Student: The starting design is a 70-residue minibinder: PMSFEEEKEAAKEKLKEKQKEAEQAVDDLDDDISDEEKKEKKQVIRLLFLLMDVFIEIPFLLLELEEEEQ
Its target is the transcriptional regulator BetI from Clavibacter: MTRAALATRGPYRKGLERRELLIRTAIEVFAEQGYRSSSLREIAARAQITPAGLLHHFAGKEELLLAVLERREERLAAAVEVHRPRSVAEHAAVVIADGEQSACLTRVIAVVSSEASASGHPLHDLFRERRSRELERITAGVVVDQARGLIDRELDPGSAAAVVLSAMDGLHVQRCYGVGAGRARPSRTCAATTSSRRPRRGPPPSERRDPARAARPRRRGPRGAARRGRPPCRPTRRRRPPPPGSSR

Predicted starting complex, target first:
Amino acid sequence: MTRAALATRGPYRKGLERRELLIRTAIEVFAEQGYRSSSLREIAARAQITPAGLLHHFAGKEELLLAVLERREERLAAAVEVHRPRSVAEHAAVVIADGEQSACLTRVIAVVSSEASASGHPLHDLFRERRSRELERITAGVVVDQARGLIDRELDPGSAAAVVLSAMDGLHVQRCYGVGAGRARPSRTCAATTSSRRPRRGPPPSERRDPARAARPRRRGPRGAARRGRPPCRPTRRRRPPPPGSSR
Amino acid sequence: PMSFEEEKEAAKEKLKEKQKEAEQAVDDLDDDISDEEKKEKKQVIRLLFLLMDVFIEIPFLLLELEEEEQ
């Protein structure tokens, strides 16, 4: 059996490889640009996949983001399986430590969740529901820990959950700036996966990185010519972020 | 020479002792402080020490991950 035969094992394997490439590419684009400013056409172009090829795997930009979030959930579940945390504090530490090891996913979550906090954002309700479920889960864990004597029984479990979640959120943001709790971190950025041997032309061997033209999603998203502009009611962030080692 | 796990558990025990001292200090505050205000101060103390418990876990997990990469 030749290497060519393995690489062309049939449409199923090639489709899985394309799906994975689209997800990895989307992680980079969402981390760089946020959700609203990014486009399926740009993601497809950067992955060197046609827009039709992308739409074969993902019906729209929201479905692609959900796949990115699912990958993060899978990573967290695997970390929980390995470390087997026995308390709310240990569980939170696993989540925070995983964020140190997965900088690109952490940045997507930090950037897109913050963007989505605006009530008119197309993902507002998605992230609201996810945050509510996360608070419920942590609250239940606090109650269990109170029964075990690990957390004071007089502490309000909802307040405890809010503080724990706030710490995780805040540390994820600090990680995006290369600071925060823990030891010195490796200097990994979303663009740090400079492969010495890259597939042709999407990402360059040393770098990357220019947003290309926007592509329109197949599904109807929120519509409006103002989609490219920013909402006028939000304070703008600075235009020159700290140097992540890529153009902005 | 203590293992990382023994150092972690010693730090957690010391944290519990410091928490009890902080809560006692609230109980010892002037009688002009209402029981409700003392209760609120203790809630803040408990939240801060829960957060510190999380921060104790992080460095040991990061060291464990670095050893696995080697």
How does the binder sit?

Tutor: It has no reliably predicted placement on BetI. All structures and binding effects discussed here are inferred by computation, not measured.

Student: The first trial mutates the binder's second helix with E57N and L61F. What happens?

Tutor: Predicted binding is improved, making this the working design. A defined pose appears, with N57 against target E90 and F61 against target H83, E90, A93 and V94. Removing a negative charge beside E90 may relieve repulsion, and the ring may cover that helical surface better than leucine, but their contributions cannot be separated.

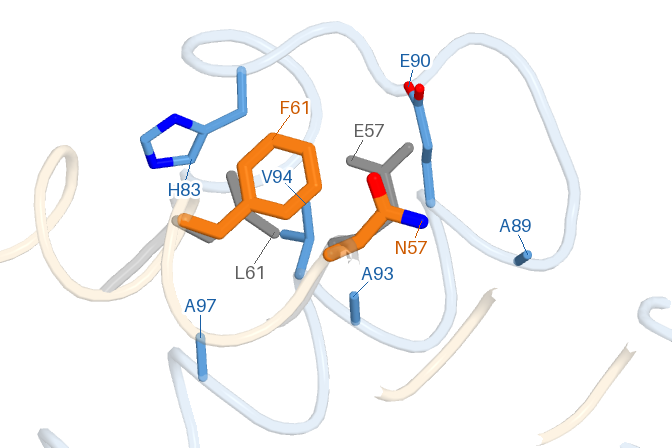
L61F and E57N are overlaid near target H83, E90, A93 and V94, with old side chains gray, new ones orange and target residues blue. Dashes in these pictures mark polar contacts in a single prediction; a bond that most other predictions lack is treated as absent in the text.

Student: What about L62P with E67K?

Tutor: That ranks worse, and the placement becomes uncertain. Binder L62 rests on target A97 and E100 beforehand, while E67 has no stable partner. Proline may distort the second helix.

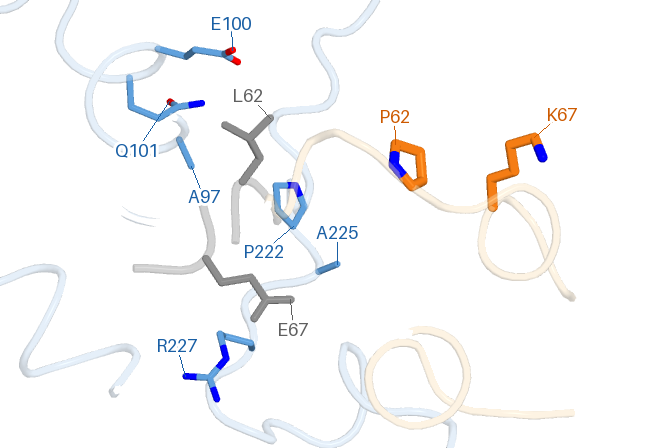
L62P and E67K are overlaid near target A97, E100, Q101 and R227.

Student: And F55Y, F61H and E64T?

Tutor: Predicted binding is reduced, with no dependable pose. All three alter contacts: F55 with target L171, F61 with the target patch around A93, and E64 with target H83 through a hydrogen bond. More polar rings may suit the nonpolar surfaces less well.

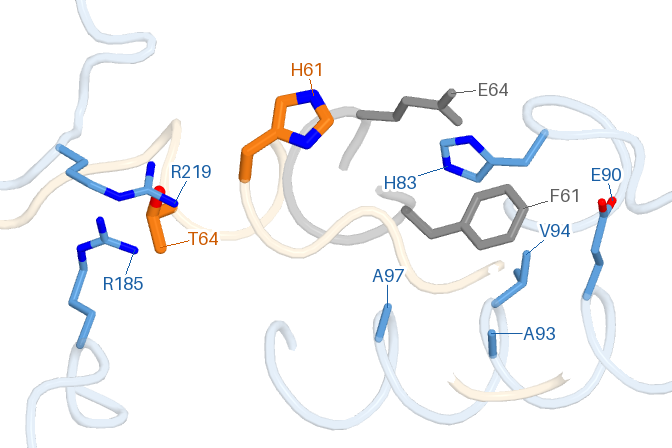
F61H and E64T are overlaid near target H83, E90, A93 and V94.

Student: How do R46H, E64L and E67W fare?

Tutor: They are inferior by the score. In the working design, R46 forms salt bridges with target D152 and E154, which a mostly neutral histidine would struggle to keep. Leucine cannot make E64's hydrogen bond either. Without a settled pose, the cause stays open.

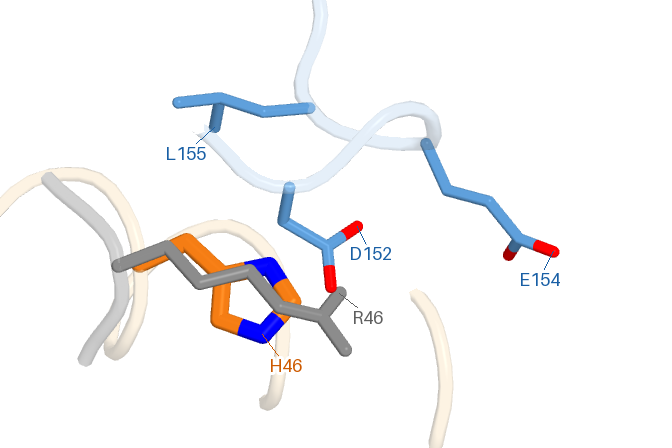
R46H is shown with target D152, E154 and L155.

Student: What follows from S3W, L50Y and E67W?

Tutor: The variant ranks far worse and cannot be placed reliably. Of the original binder residues, only L50 has steady contacts, with target A160 and V164. Tyrosine may be too large or polar there, though the tryptophans could contribute.

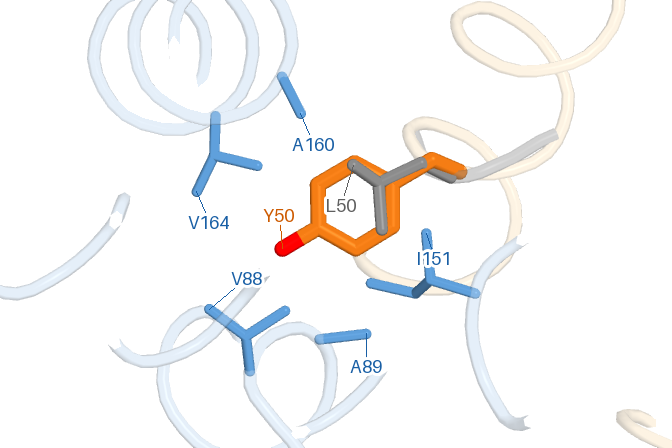
L50Y is overlaid near target I151, A160 and V164.

Student: Suppose the mutations are Q43F and E68D.

Tutor: Predicted binding is reduced, and the pose is unresolved. Binder Q43 hydrogen-bonds to the backbone of target E154, which phenylalanine's side chain cannot do. Shortening E68 might also strain its salt bridge with target R227.

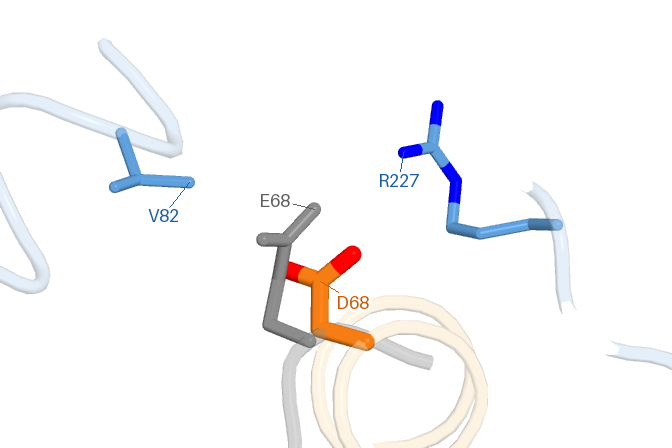
E68D is overlaid near target V82 and R227.

Student: What do E5I, D53T and L62F do?

Tutor: They rank worse. Beforehand, E5 in the first helix has no lasting contact, D53 meets target A89, and L62 meets target A97 and E100. The variant has no trustworthy placement, so its contacts cannot identify a culprit.

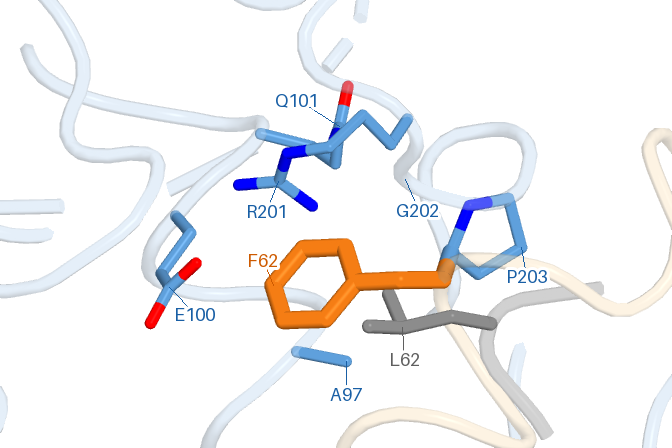
L62F is shown with target A97, E100 and Q101.

Student: And E9A with F61H?

Tutor: This pair is inferior by the score, again without a clear pose. E9A removes both a salt bridge to target R86 and a like charge near target E90. F61H has now appeared in two setbacks, suggesting that its patch prefers phenylalanine, although neither trial isolates it.

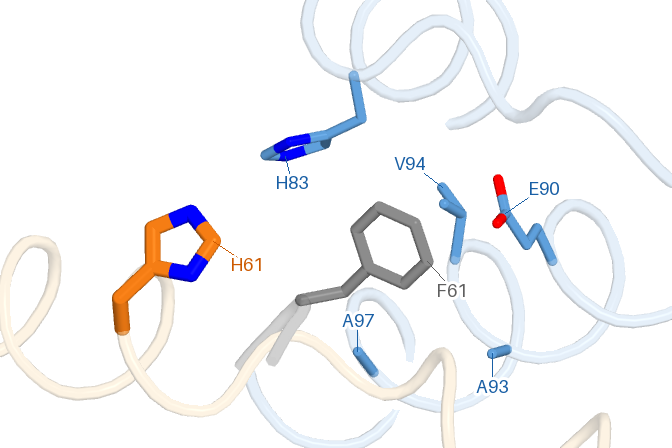
F61H is overlaid near target H83, A93 and V94.

Student: How about D53E, F55M and L62N?

Tutor: Predicted binding is essentially unchanged. E53 still meets target A89, M55 keeps target L171, and N62 touches target A97 while hydrogen-bonding to Q101. The pose shifts, bringing binder I58 onto target A97 but separating binder L51 from target V163, and binder E64 and L65 lose interactions with target H83. Gains and losses may cancel, and the working design stays.

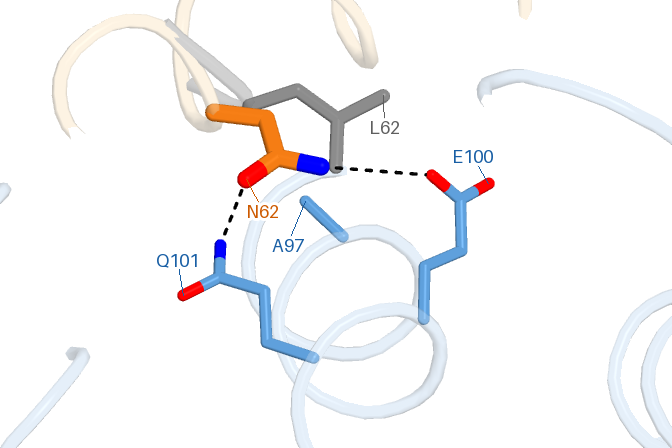
L62N is shown with target A97, E100 and Q101.

Student: What comes of P59H and E64K?

Tutor: They rank better and are carried forward. Neither new residue holds a target contact, and the hydrogen bond from position 64 to target H83 disappears. In a shifted pose, binder Q43, L50 and F55 gain the target's D156 backbone, I151 and A167, respectively. Replacing a proline may regularize the second helix, though the charge reversal could also matter.

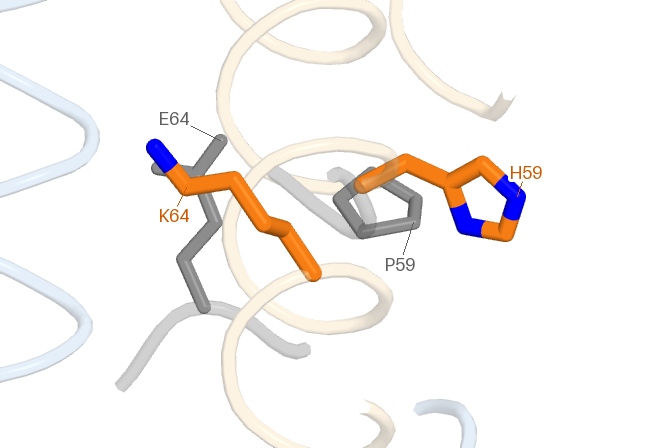
E64K and P59H are overlaid, with no target residue near enough to draw.

Student: Then D31G, R46S and L62G?

Tutor: The result is superior by the score and becomes the working design. S46 trades arginine's salt bridges for a hydrogen bond to target D152 and contact with L155, so a small polar residue may fit this target loop well. G62 gives up target A97 and E100, while binder N57 regains target E90. Binder loop position 31 has no steady partner either way.

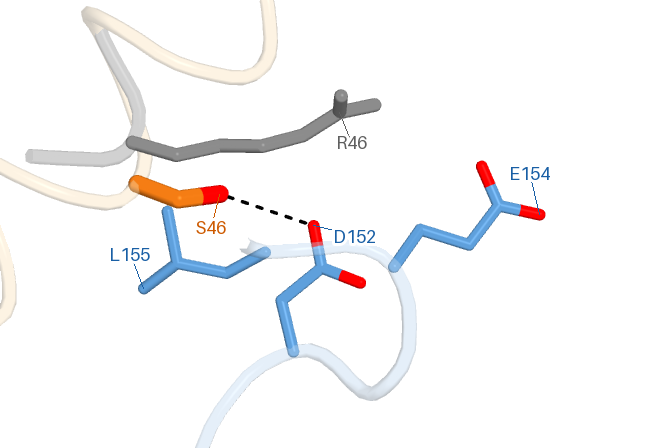
R46S is shown with target D152, E154 and L155.

Student: What about I58M, F61I and E69S?

Tutor: Predicted binding is reduced. M58 keeps target A93 and I96 and adds L171, I61 keeps the ring's partners, and S69 loses a glancing contact with target Q101. Elsewhere, contacts come and go, including the loss of Q43's bond to target D156. Shape may matter here, but the contacts give no clear explanation.

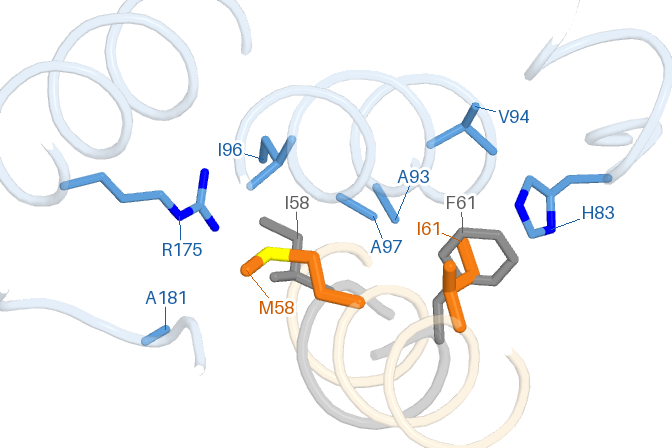
F61I and I58M are shown with target H83, A93, V94, I96 and A97.

Student: And D32E, I33A and F55M?

Tutor: They rank about the same and are not kept. The two binder loop positions lack stable target contacts before and after. M55 retains target L171 but loses A167, while binder E66 gains a salt bridge to target R183. The ring at 55 appears dispensable.

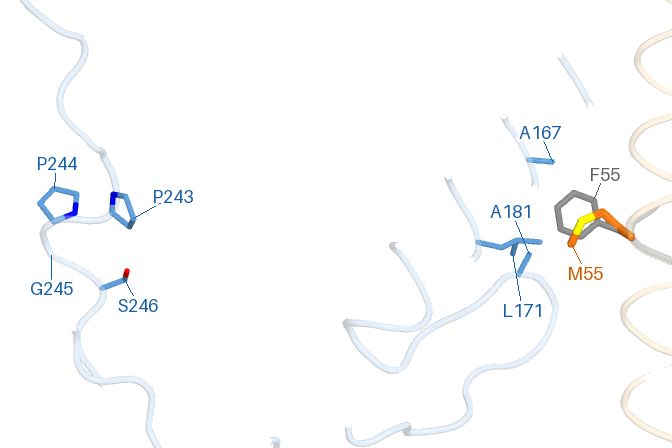
F55M is shown with target A167 and L171.

Student: How does the trial of I58M, F61Y and E69H go?

Tutor: It is far inferior by the score. Y61 hydrogen-bonds to target H83 but loses A93, M58 again reaches target L171, and H69 has no steady partner. The hydroxyl may pull the ring from its preferred seat, though the accompanying mutations prevent firm blame.

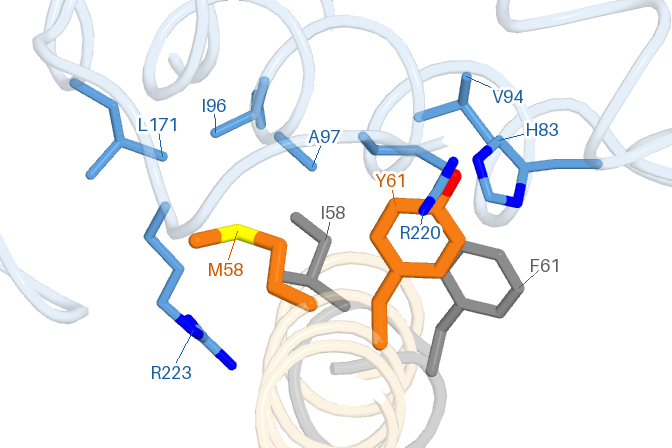
F61Y and I58M are shown with target H83, V94, I96, A97 and L171.

Student: What happens with Q43H, I58V and E69D?

Tutor: That combination ranks worse. H43 still touches target L155 but loses the backbone hydrogen bonds to E154 and D156, a plausible cost. V58 meets target A93 and I96 with less bulk, and position 69 now grazes target R183 instead of Q101.

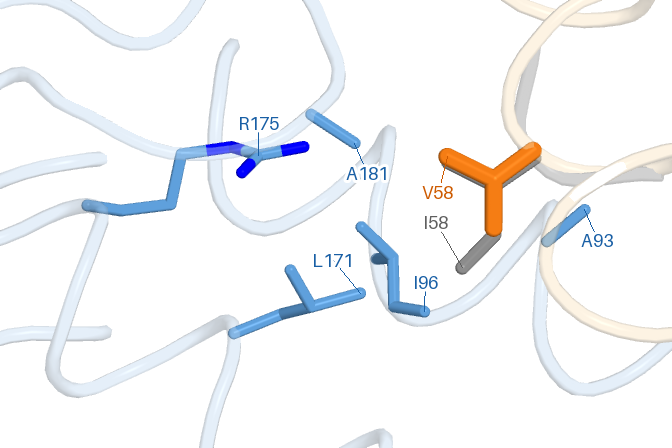
I58V is overlaid near target A93 and I96.

Student: And L51N, F55L and F61L?

Tutor: Predicted binding is greatly reduced. N51 keeps target V163 but presents a polar amide to that nonpolar side chain. L55 loses target A167 and only brushes L171, while L61 loses target H83. Poorer packing at several points along the helix probably adds up.

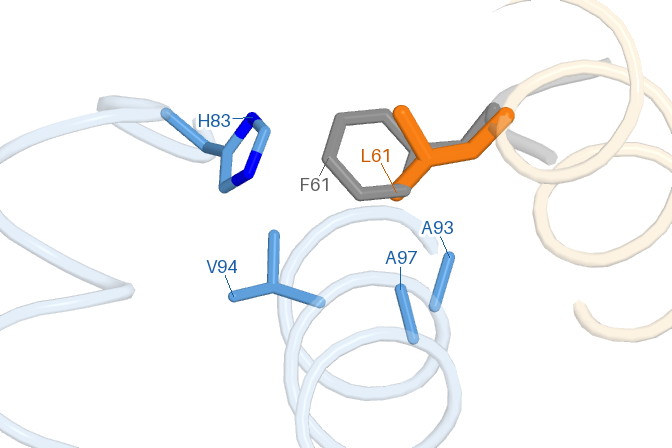
F61L is shown with target H83, A93, V94 and A97.

Student: What do S46L, L47W and L51W give?

Tutor: A design that ranks far worse. L46 loses serine's hydrogen bond to target D152. W47 retains target L155, S159, A160 and V163, and W51 adds target A167 to V163, but binder Q43 loses both bonds to the target backbone. The added bulk may pry the helix away from that loop.

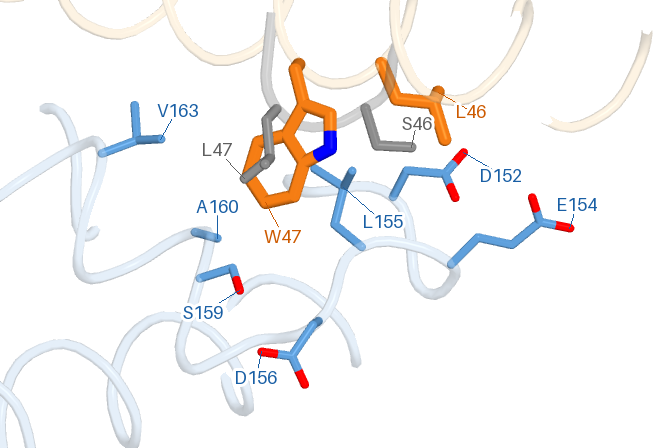
L47W and S46L are shown with target D152, L155, S159, A160 and V163.

Student: How about K12L, E23L and F55M?

Tutor: Predicted binding is improved, and all three enter the working design. On the first helix, L23 lightly touches target D152 where glutamate places a like charge, and position 12 has no steady contact either way. M55 keeps target L171 but loses A167. Since F55M also appears in two neutral trials, relief of repulsion at 23 is a plausible, unproven explanation.

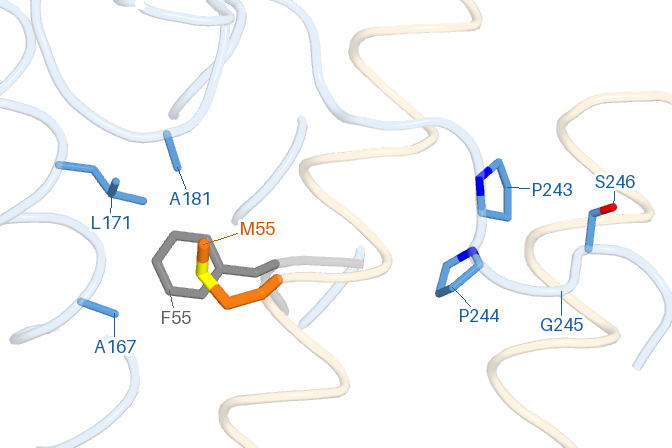
F55M is shown beside target A167, L171 and A181.

Student: Which design is best overall?

Tutor: This working design, which ranks far better than the start and has a confidently predicted interface. It carries K12L, E23L, D31G, R46S, F55M, E57N, P59H, L61F, L62G and E64K.

Its sequence is: PMSFEEEKEAALEKLKEKQKEALQAVDDLDGDISDEEKKEKKQVISLLFLLMDVMINIHFFGLKLEEEEQ

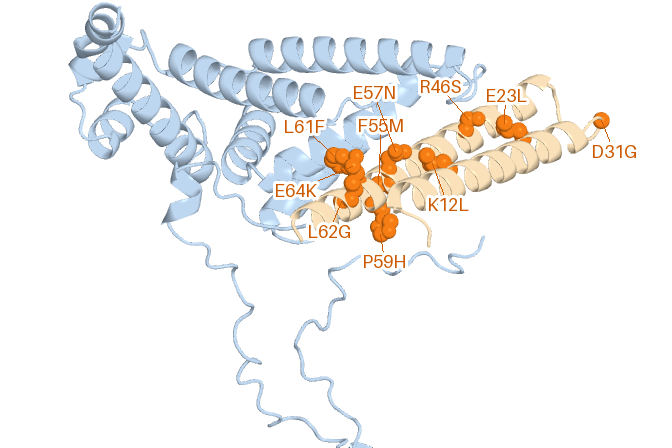
The whole complex shows the target in pale blue and the binder in pale orange, with side chains that differ from the start as orange spheres.

Student: So what does this target want from a binder?

Tutor: The predictions favor a helix with a closely fitted nonpolar face. Binder F61 covers target H83, A93, V94 and A97, and binder I58 meets target A93 and I96. Leucines at 47, 50 and 51 cover the target surface around A160, V163 and V164, while methionine or phenylalanine at 55 reaches target L171.

Near the target's acidic residues, they favor neutral polar side chains: glutamine at 43 for the E154 and D156 backbone, serine at 46 for D152, and asparagine at 57 beside E90. At the edges, binder K8, E66 and E69 form modelled salt bridges with target E90, R183 and R185, respectively.

They argue against proline in the second helix, replacing phenylalanine at 61, bulky rings at 47, 50 and 51, and acids at 23 and 57. Because the mutations come in groups, each preference remains an inference.